The target is the bacterial beta-barrel assembly-enhancing protease.

Target sequence: MSESTRRQKLEQMLAQEPDDPFLQYALAIECAAQGDTPTALDWFEKLTREHPDYIPAYYQYGKLLLQLGHQREAEQVLQRGIREAHRAGELHAAEEMEALLTGLA

Starting minibinder: MKTSKEKAKEALKIFEEMVKELGELAKKVNNESAKRVARKLELRVEVIEEIIEDNPDPDFIYEFVKGFSRKYEGRYKKLIEEIREELKK

Computed backbone of the complex, before any changes:
Amino acid sequence: MSESTRRQKLEQMLAQEPDDPFLQYALAIECAAQGDTPTALDWFEKLTREHPDYIPAYYQYGKLLLQLGHQREAEQVLQRGIREAHRAGELHAAEEMEALLTGLA
Amino acid sequence: MKTSKEKAKEALKIFEEMVKELGELAKKVNNESAKRVARKLELRVEVIEEIIEDNPDPDFIYEFVKGFSRKYEGRYKKLIEEIREELKK
Repeated sequence: MSESTRRQKLEQMLAQEPDDPFLQYALAIECAAQGDTPTALDWFEKLTREHPDYIPAYYQYGKLLLQLGHQREAEQVLQRGIREAHRAGELHAAEEMEALLTGLA
Repeated sequence: MKTSKEKAKEALKIFEEMVKELGELAKKVNNESAKRVARKLELRVEVIEEIIEDNPDPDFIYEFVKGFSRKYEGRYKKLIEEIREELKK
């Protein structure tokens, strides 16, 4: 009855290309969706450390931290993401992360 | 008229068409490395589509597809063009 899960497929793909930031990103998202929050946070932390120019990671990482009530860490991640987005000319991404911060009031 | 999900699916369809082209070209020149790349990318398309379908948040979809499109489209487009040149001669 068991089929390969989406997480298992992503893990297999990542084993073939371990430095691929998109696969790390997709796996982090999938772990969070399964409720494996510690693993998701570990992947997001590694992703932003090793691929600081991978802008989509900051939005999702910050959003997960907000969902967990980790407001201080979320602010730090989102502020870093905004700096990296501006550096890359990604103005829409910066605006989306600014909106998350504004919602913190 | 077009939602972020619809835009994401359009971008994914374009990538999927490129992957199909790579697979067909790889068979024509019997290039095992290109066949493996095409098969790998087919699996990625499946997973990406599932993630987009499961996530209704427009901001997530936009950022997810943008990261994917930038990373993969240019690299594999070059590979397809290289194989096409091989076939011409």

All structures and binding outcomes here are computed, not measured.

## Design 1: positions 40, 54 and 72

If K to R at position 40, D to W at position 54 and Y to R at position 72 are tested together, they should come out behind the starting binder, which remains the reference. Originally, binder K40 and D54 form salt bridges with target E17 and R6, while Y72 hydrogen-bonds to target D20 and rests against F22. The variant cannot be placed reliably, and no single swap can be blamed.

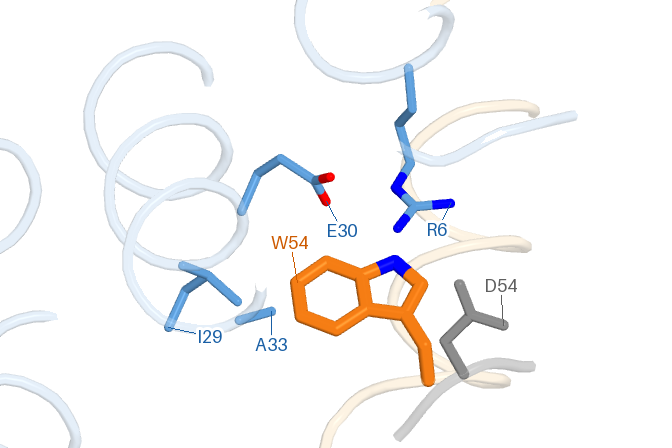
D to W at position 54 near target R6, I29 and E30, with the old side chain gray, the new one orange and target residues blue. Each close-up shows one of several predicted models, with close polar atoms joined by dashes; the text follows the consensus of the predictions, so the two can differ.

## Design 2: position 71

With K to R at position 71, the complex is predicted to form about as readily, so the reference stands. On helix 3, binder K71 lies against target P21. Arginine keeps the charge but finds no stable partner, suggesting that the lysine contact contributes little.

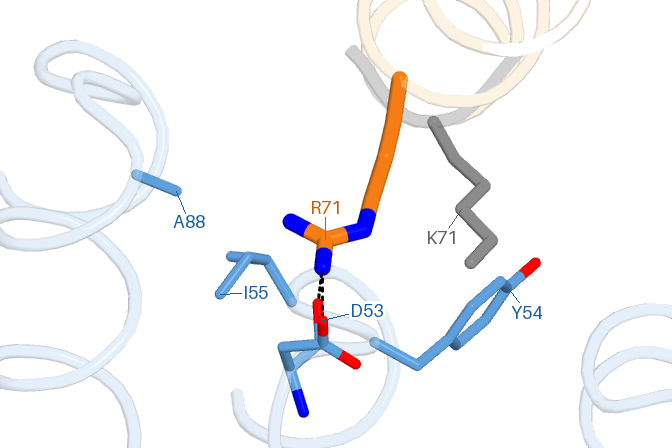
K to R at position 71 near target D53 and Y54, with the old binder overlaid on the new pose.

## Design 3: position 71

K to V at position 71 is predicted to enhance affinity and enters the reference. Valine trades the contact with target P21 for the rings of F22 and Y54, which probably suit a nonpolar side chain better than a charged one.

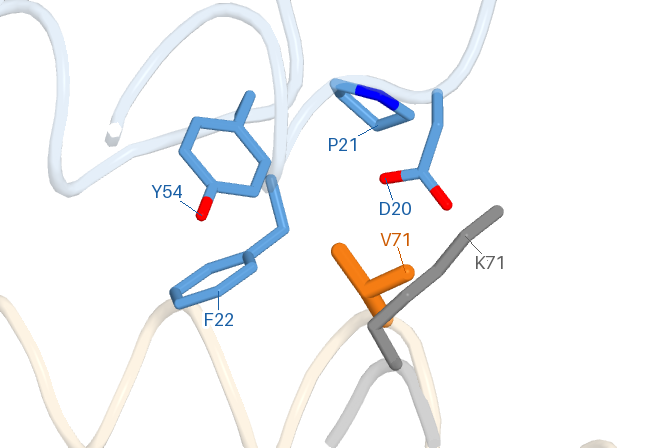
K to V at position 71 beside target P21, F22 and Y54.

## Design 4: positions 43, 50 and 67

L to F at position 43, E to H at position 50 and G to S at position 67 together yield a far looser predicted binder and are dropped. In the reference, L43 grazes target M13, E50 pairs with target K9, and the G67 backbone hydrogen-bonds to target Y54. No dependable model of the new complex shows which swap hurts.

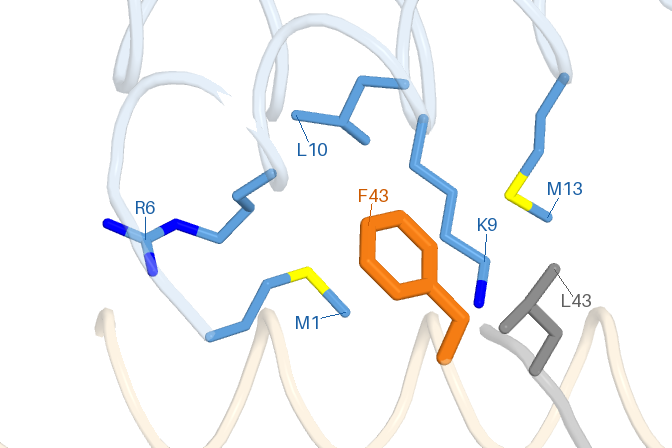
L to F at position 43 near target K9, L10 and M13.

## Design 5: position 62

With Y to I at position 62, computed binding stays about the same, and the reference is unchanged. The helix 3 tyrosine leans on target H92, whereas isoleucine makes no lasting contact, so that interaction seems dispensable.

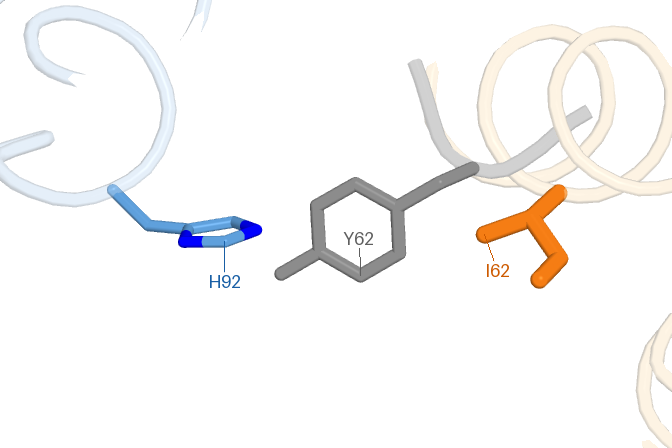
Y to I at position 62 beside target H92.

## Design 6: position 47

The variant with N in place of V at position 47 is expected to bind far more loosely than the reference, so valine stays. From helix 2, it nestles among target R6, K9, L10 and M13. The variant's placement is uncertain, but a polar amide probably fits poorly against the hydrocarbon parts of those side chains.

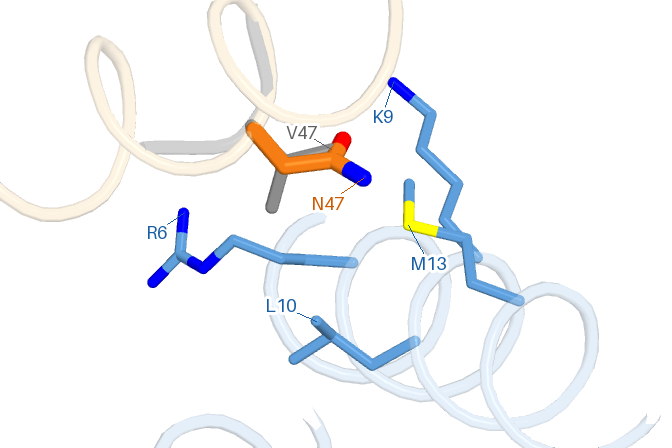
V to N at position 47, overlaid on the earlier pose, among target R6, K9, L10 and M13.

## Design 7: position 71

If V to W at position 71 is tested, it should come out level with the reference, which keeps valine. Tryptophan touches target P21 and Y54 instead of F22 and Y54. The site appears to accept a large nonpolar group without rewarding the extra bulk.

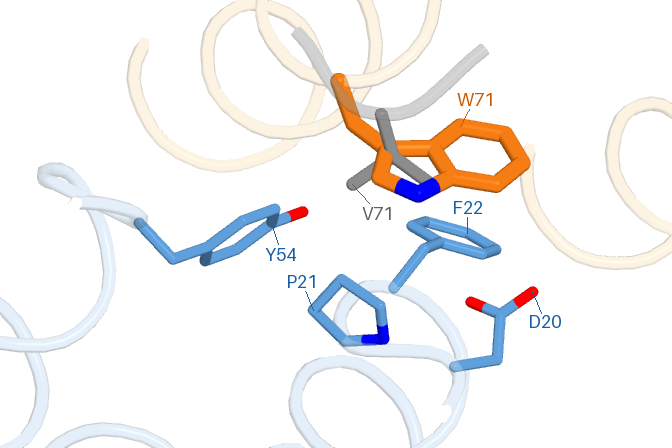
V to W at position 71 beside target P21, F22 and Y54.

## Design 8: position 47

After V to Y at position 47, the complex is predicted to form far less readily, and the swap is discarded. Tyrosine still touches target R6 and L10, but leaves K9 and M13 for A26 and a hydrogen bond to E30. Binder I51 also loses target R6. Together with the asparagine result, this suggests the site needs something both compact and nonpolar.

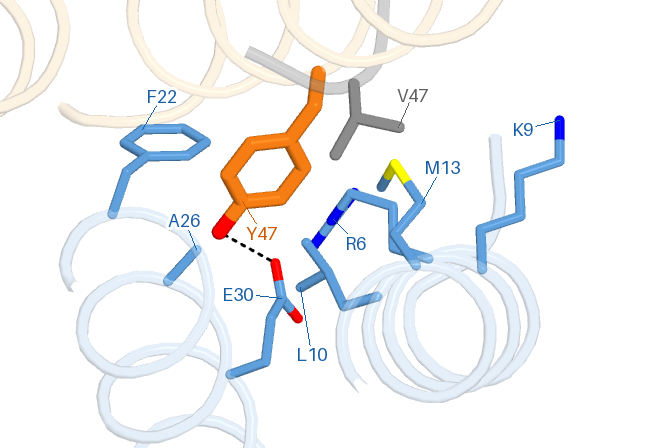
V to Y at position 47 among target R6, L10, A26 and E30.

## Design 9: position 63

E to K at position 63 is modelled as affinity-enhancing and joins the reference. Both side chains reach from helix 3 to target Y59, but lysine adds a salt bridge to target E96. Matching that negative charge probably explains the gain, even though binder D57 loses its bridge to the target's own K63.

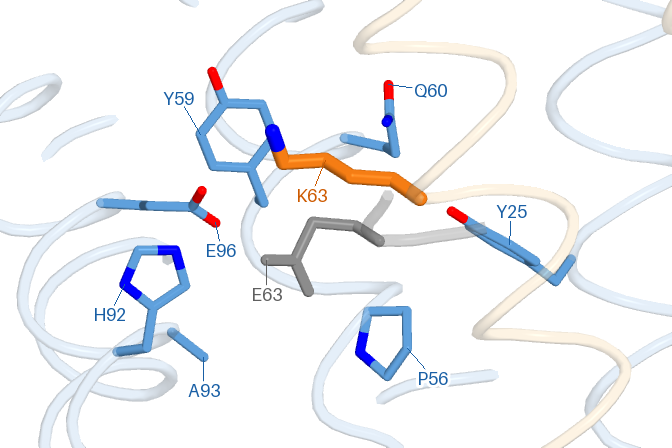
E to K at position 63 near target Y59 and E96.

## Design 10: position 55

N to E at position 55 yields a much looser binder in the prediction and is not kept. Neither residue at this loop position holds a contact with the target. Binder Y72 loses its hold on target D20 and F22, but the contacts do not explain why.

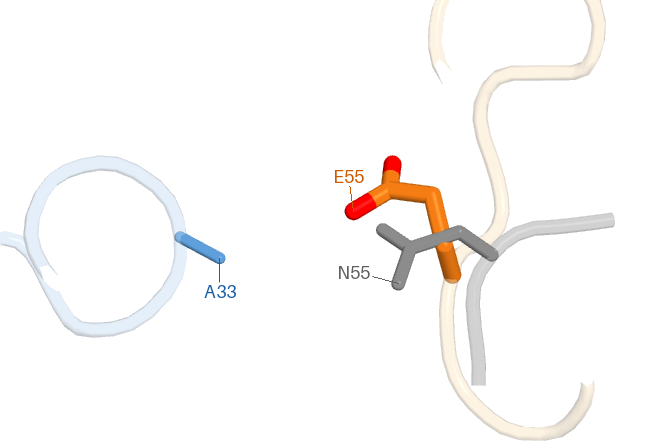
N to E at position 55 near target A33.

## Design 11: positions 44, 64 and 68

With R to F at position 44, F to V at position 64 and F to I at position 68, predicted binding falls sharply, so the reference stands. Binder R44 normally bridges target E17 and D20, F64 covers target F22, Y25, A26 and I29, and F68 also meets F22. Smaller side chains may leave that hydrophobic patch underfilled, though the variant has no trustworthy pose and the swaps cannot be separated.

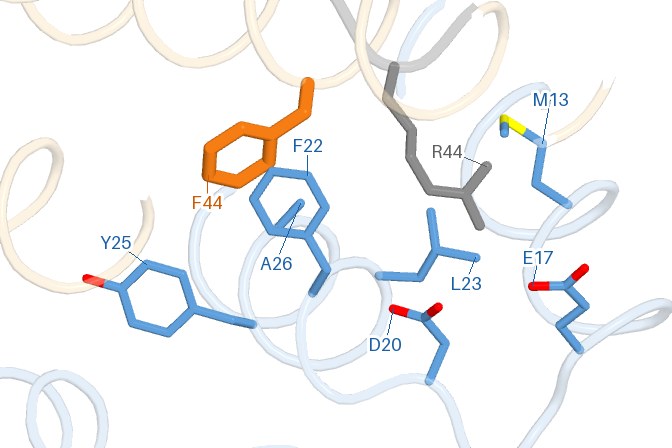
R to F at position 44 near target M13, E17, D20 and L23.

## Design 12: position 67

G to A at position 67 gives a binder expected to be tighter than the reference, which it replaces. The backbone hydrogen bond to target Y54 survives, and the new methyl group meets target Y25 and P56. It probably fills a small gap, and alanine may also steady helix 3.

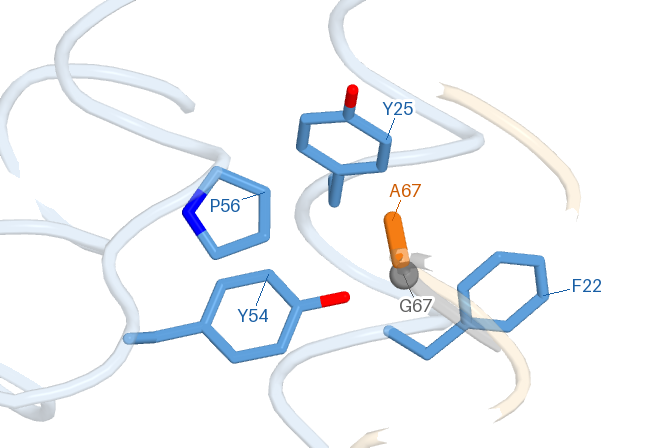
G to A at position 67 beside target Y25, Y54 and P56.

## Design 13: position 54

If D to E at position 54 is tested, it should roughly match the reference, so aspartate stays. Either acid on helix 2 forms a salt bridge with target R6, suggesting some freedom in length. Elsewhere, binder Y76 takes over from Y72 in hydrogen-bonding to target D20.

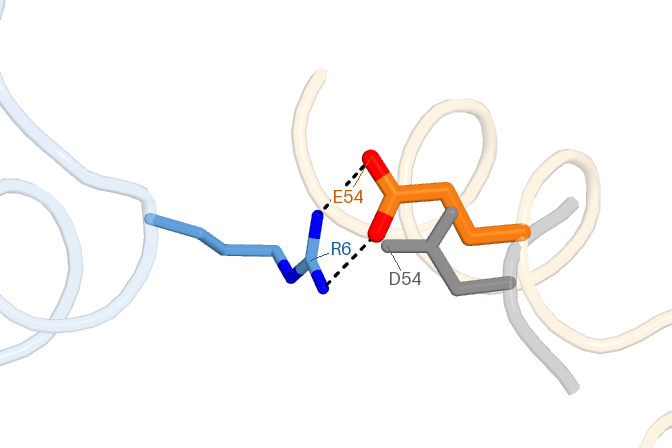
D to E at position 54 beside target R6.

## Design 14: positions 44, 54 and 71

With R to G at position 44, D to S at position 54 and V to I at position 71, the complex is predicted to form much less readily, and none is kept. The swaps remove the charges that pair with target E17, D20 and R6, and enlarge the side chain facing target P21, F22 and Y54. Glycine may also weaken helix 2, but without a reliable pose the cause stays open.

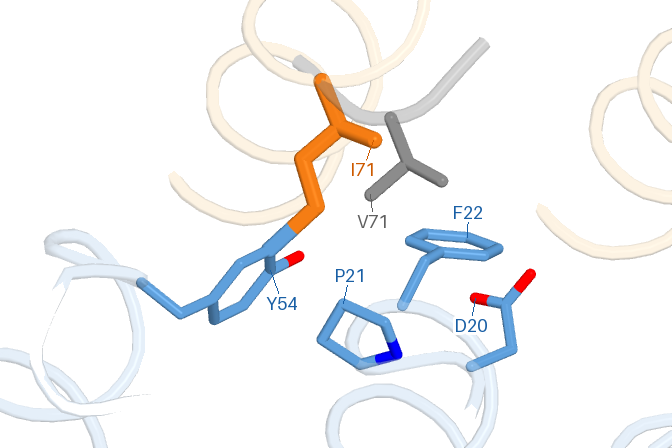
V to I at position 71 beside target P21, F22 and Y54.

## Design 15: positions 54, 63 and 64

D to Y at position 54, K to L at position 63 and F to M at position 64 are together predicted to reduce affinity greatly and are set aside. Tyrosine only brushes target M1 and R6, losing the salt bridge. Leucine keeps target Y59 but not E96, and methionine keeps target F22 and Y25 but not A26 or I29. Any of these losses could contribute.

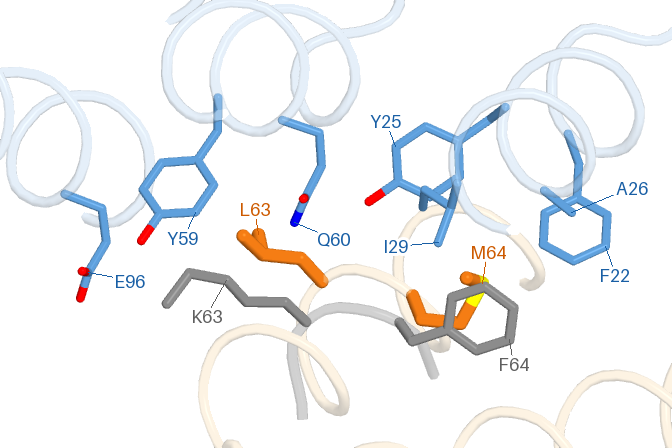
F to M at position 64 and K to L at position 63 near target F22, Y25, Y59 and E96.

## Design 16: positions 43, 44 and 75

L to M at position 43, R to L at position 44 and R to K at position 75 yield a far tighter predicted binder, the new reference. On helix 2, methionine settles against target K9 and M13, where leucine only skimmed M13. Position 44 gives up target E17, D20 and L23 for M13, while position 75, on helix 4, keeps its salt bridge to target E17. Better nonpolar cover of M13 is a plausible reason, though no swap is tested alone.

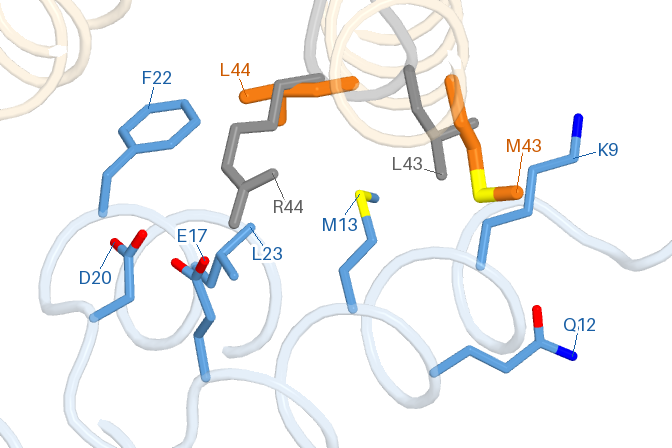
R to L at position 44 and L to M at position 43 near target K9, M13 and E17.

## Design 17: position 31

With N to T at position 31, computed binding drops steeply, so asparagine stays. Neither residue in this loop engages the target steadily. Contacts shift at binder E50, V71 and Y72, but do not clearly account for so large a loss.

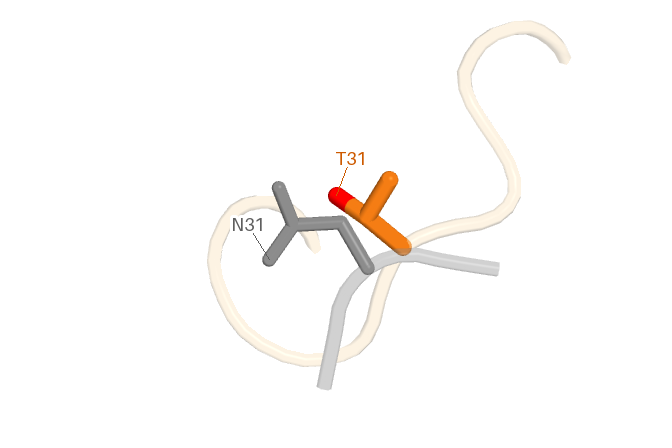
N to T at position 31, with no target residue close enough to draw.

## Design 18: position 22

L to F at position 22 gives a binder expected to be far looser than the reference and is dropped. This helix 1 position has no stable target contact before or after, so the interface offers no explanation. The larger ring may disturb the binder's own fold.

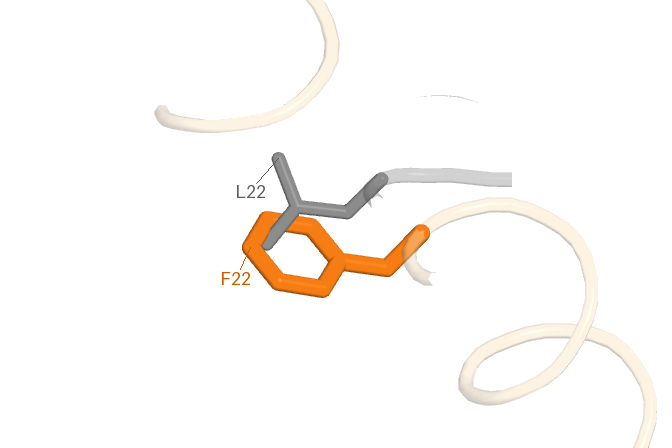
L to F at position 22, with the old binder overlaid on the new pose and no target residue nearby.

## Final design

Design 16 is the best overall and is predicted to bind far better than the start. It carries M43, L44, K63, A67, V71 and K75.

Final sequence: MKTSKEKAKEALKIFEEMVKELGELAKKVNNESAKRVARKLEMLVEVIEEIIEDNPDPDFIYKFVKAFSRVYEGKYKKLIEEIREELKK

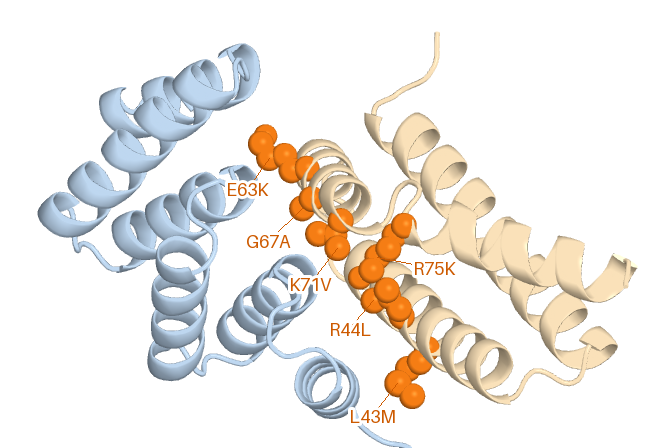
The final complex, with the target pale blue, the binder pale orange and side chains that differ from the start as orange spheres.

## What the target wants

The predictions favor a nonpolar face built from helices 2 and 3. On helix 2, compact V47 fits among target R6, K9, L10 and M13, with binder M43 and L44 also covering M13. On helix 3, F64 and F68 meet the patch around target F22, although their swaps are only tested in combination. Alanine is favored over glycine at position 67, and valine or tryptophan over a positive charge at 71.

Around that face, the predictions favor complementary charges: lysine at binder position 63 for target E96, and probably an acid at 54 for target R6. Binder K40 and K75 pair with target E17, and Y72 hydrogen-bonds to target D20.

They disfavor a polar or bulky residue at position 47, as well as glutamate at 55, threonine at 31 and phenylalanine at 22. A binder position without target contacts is not necessarily free to change.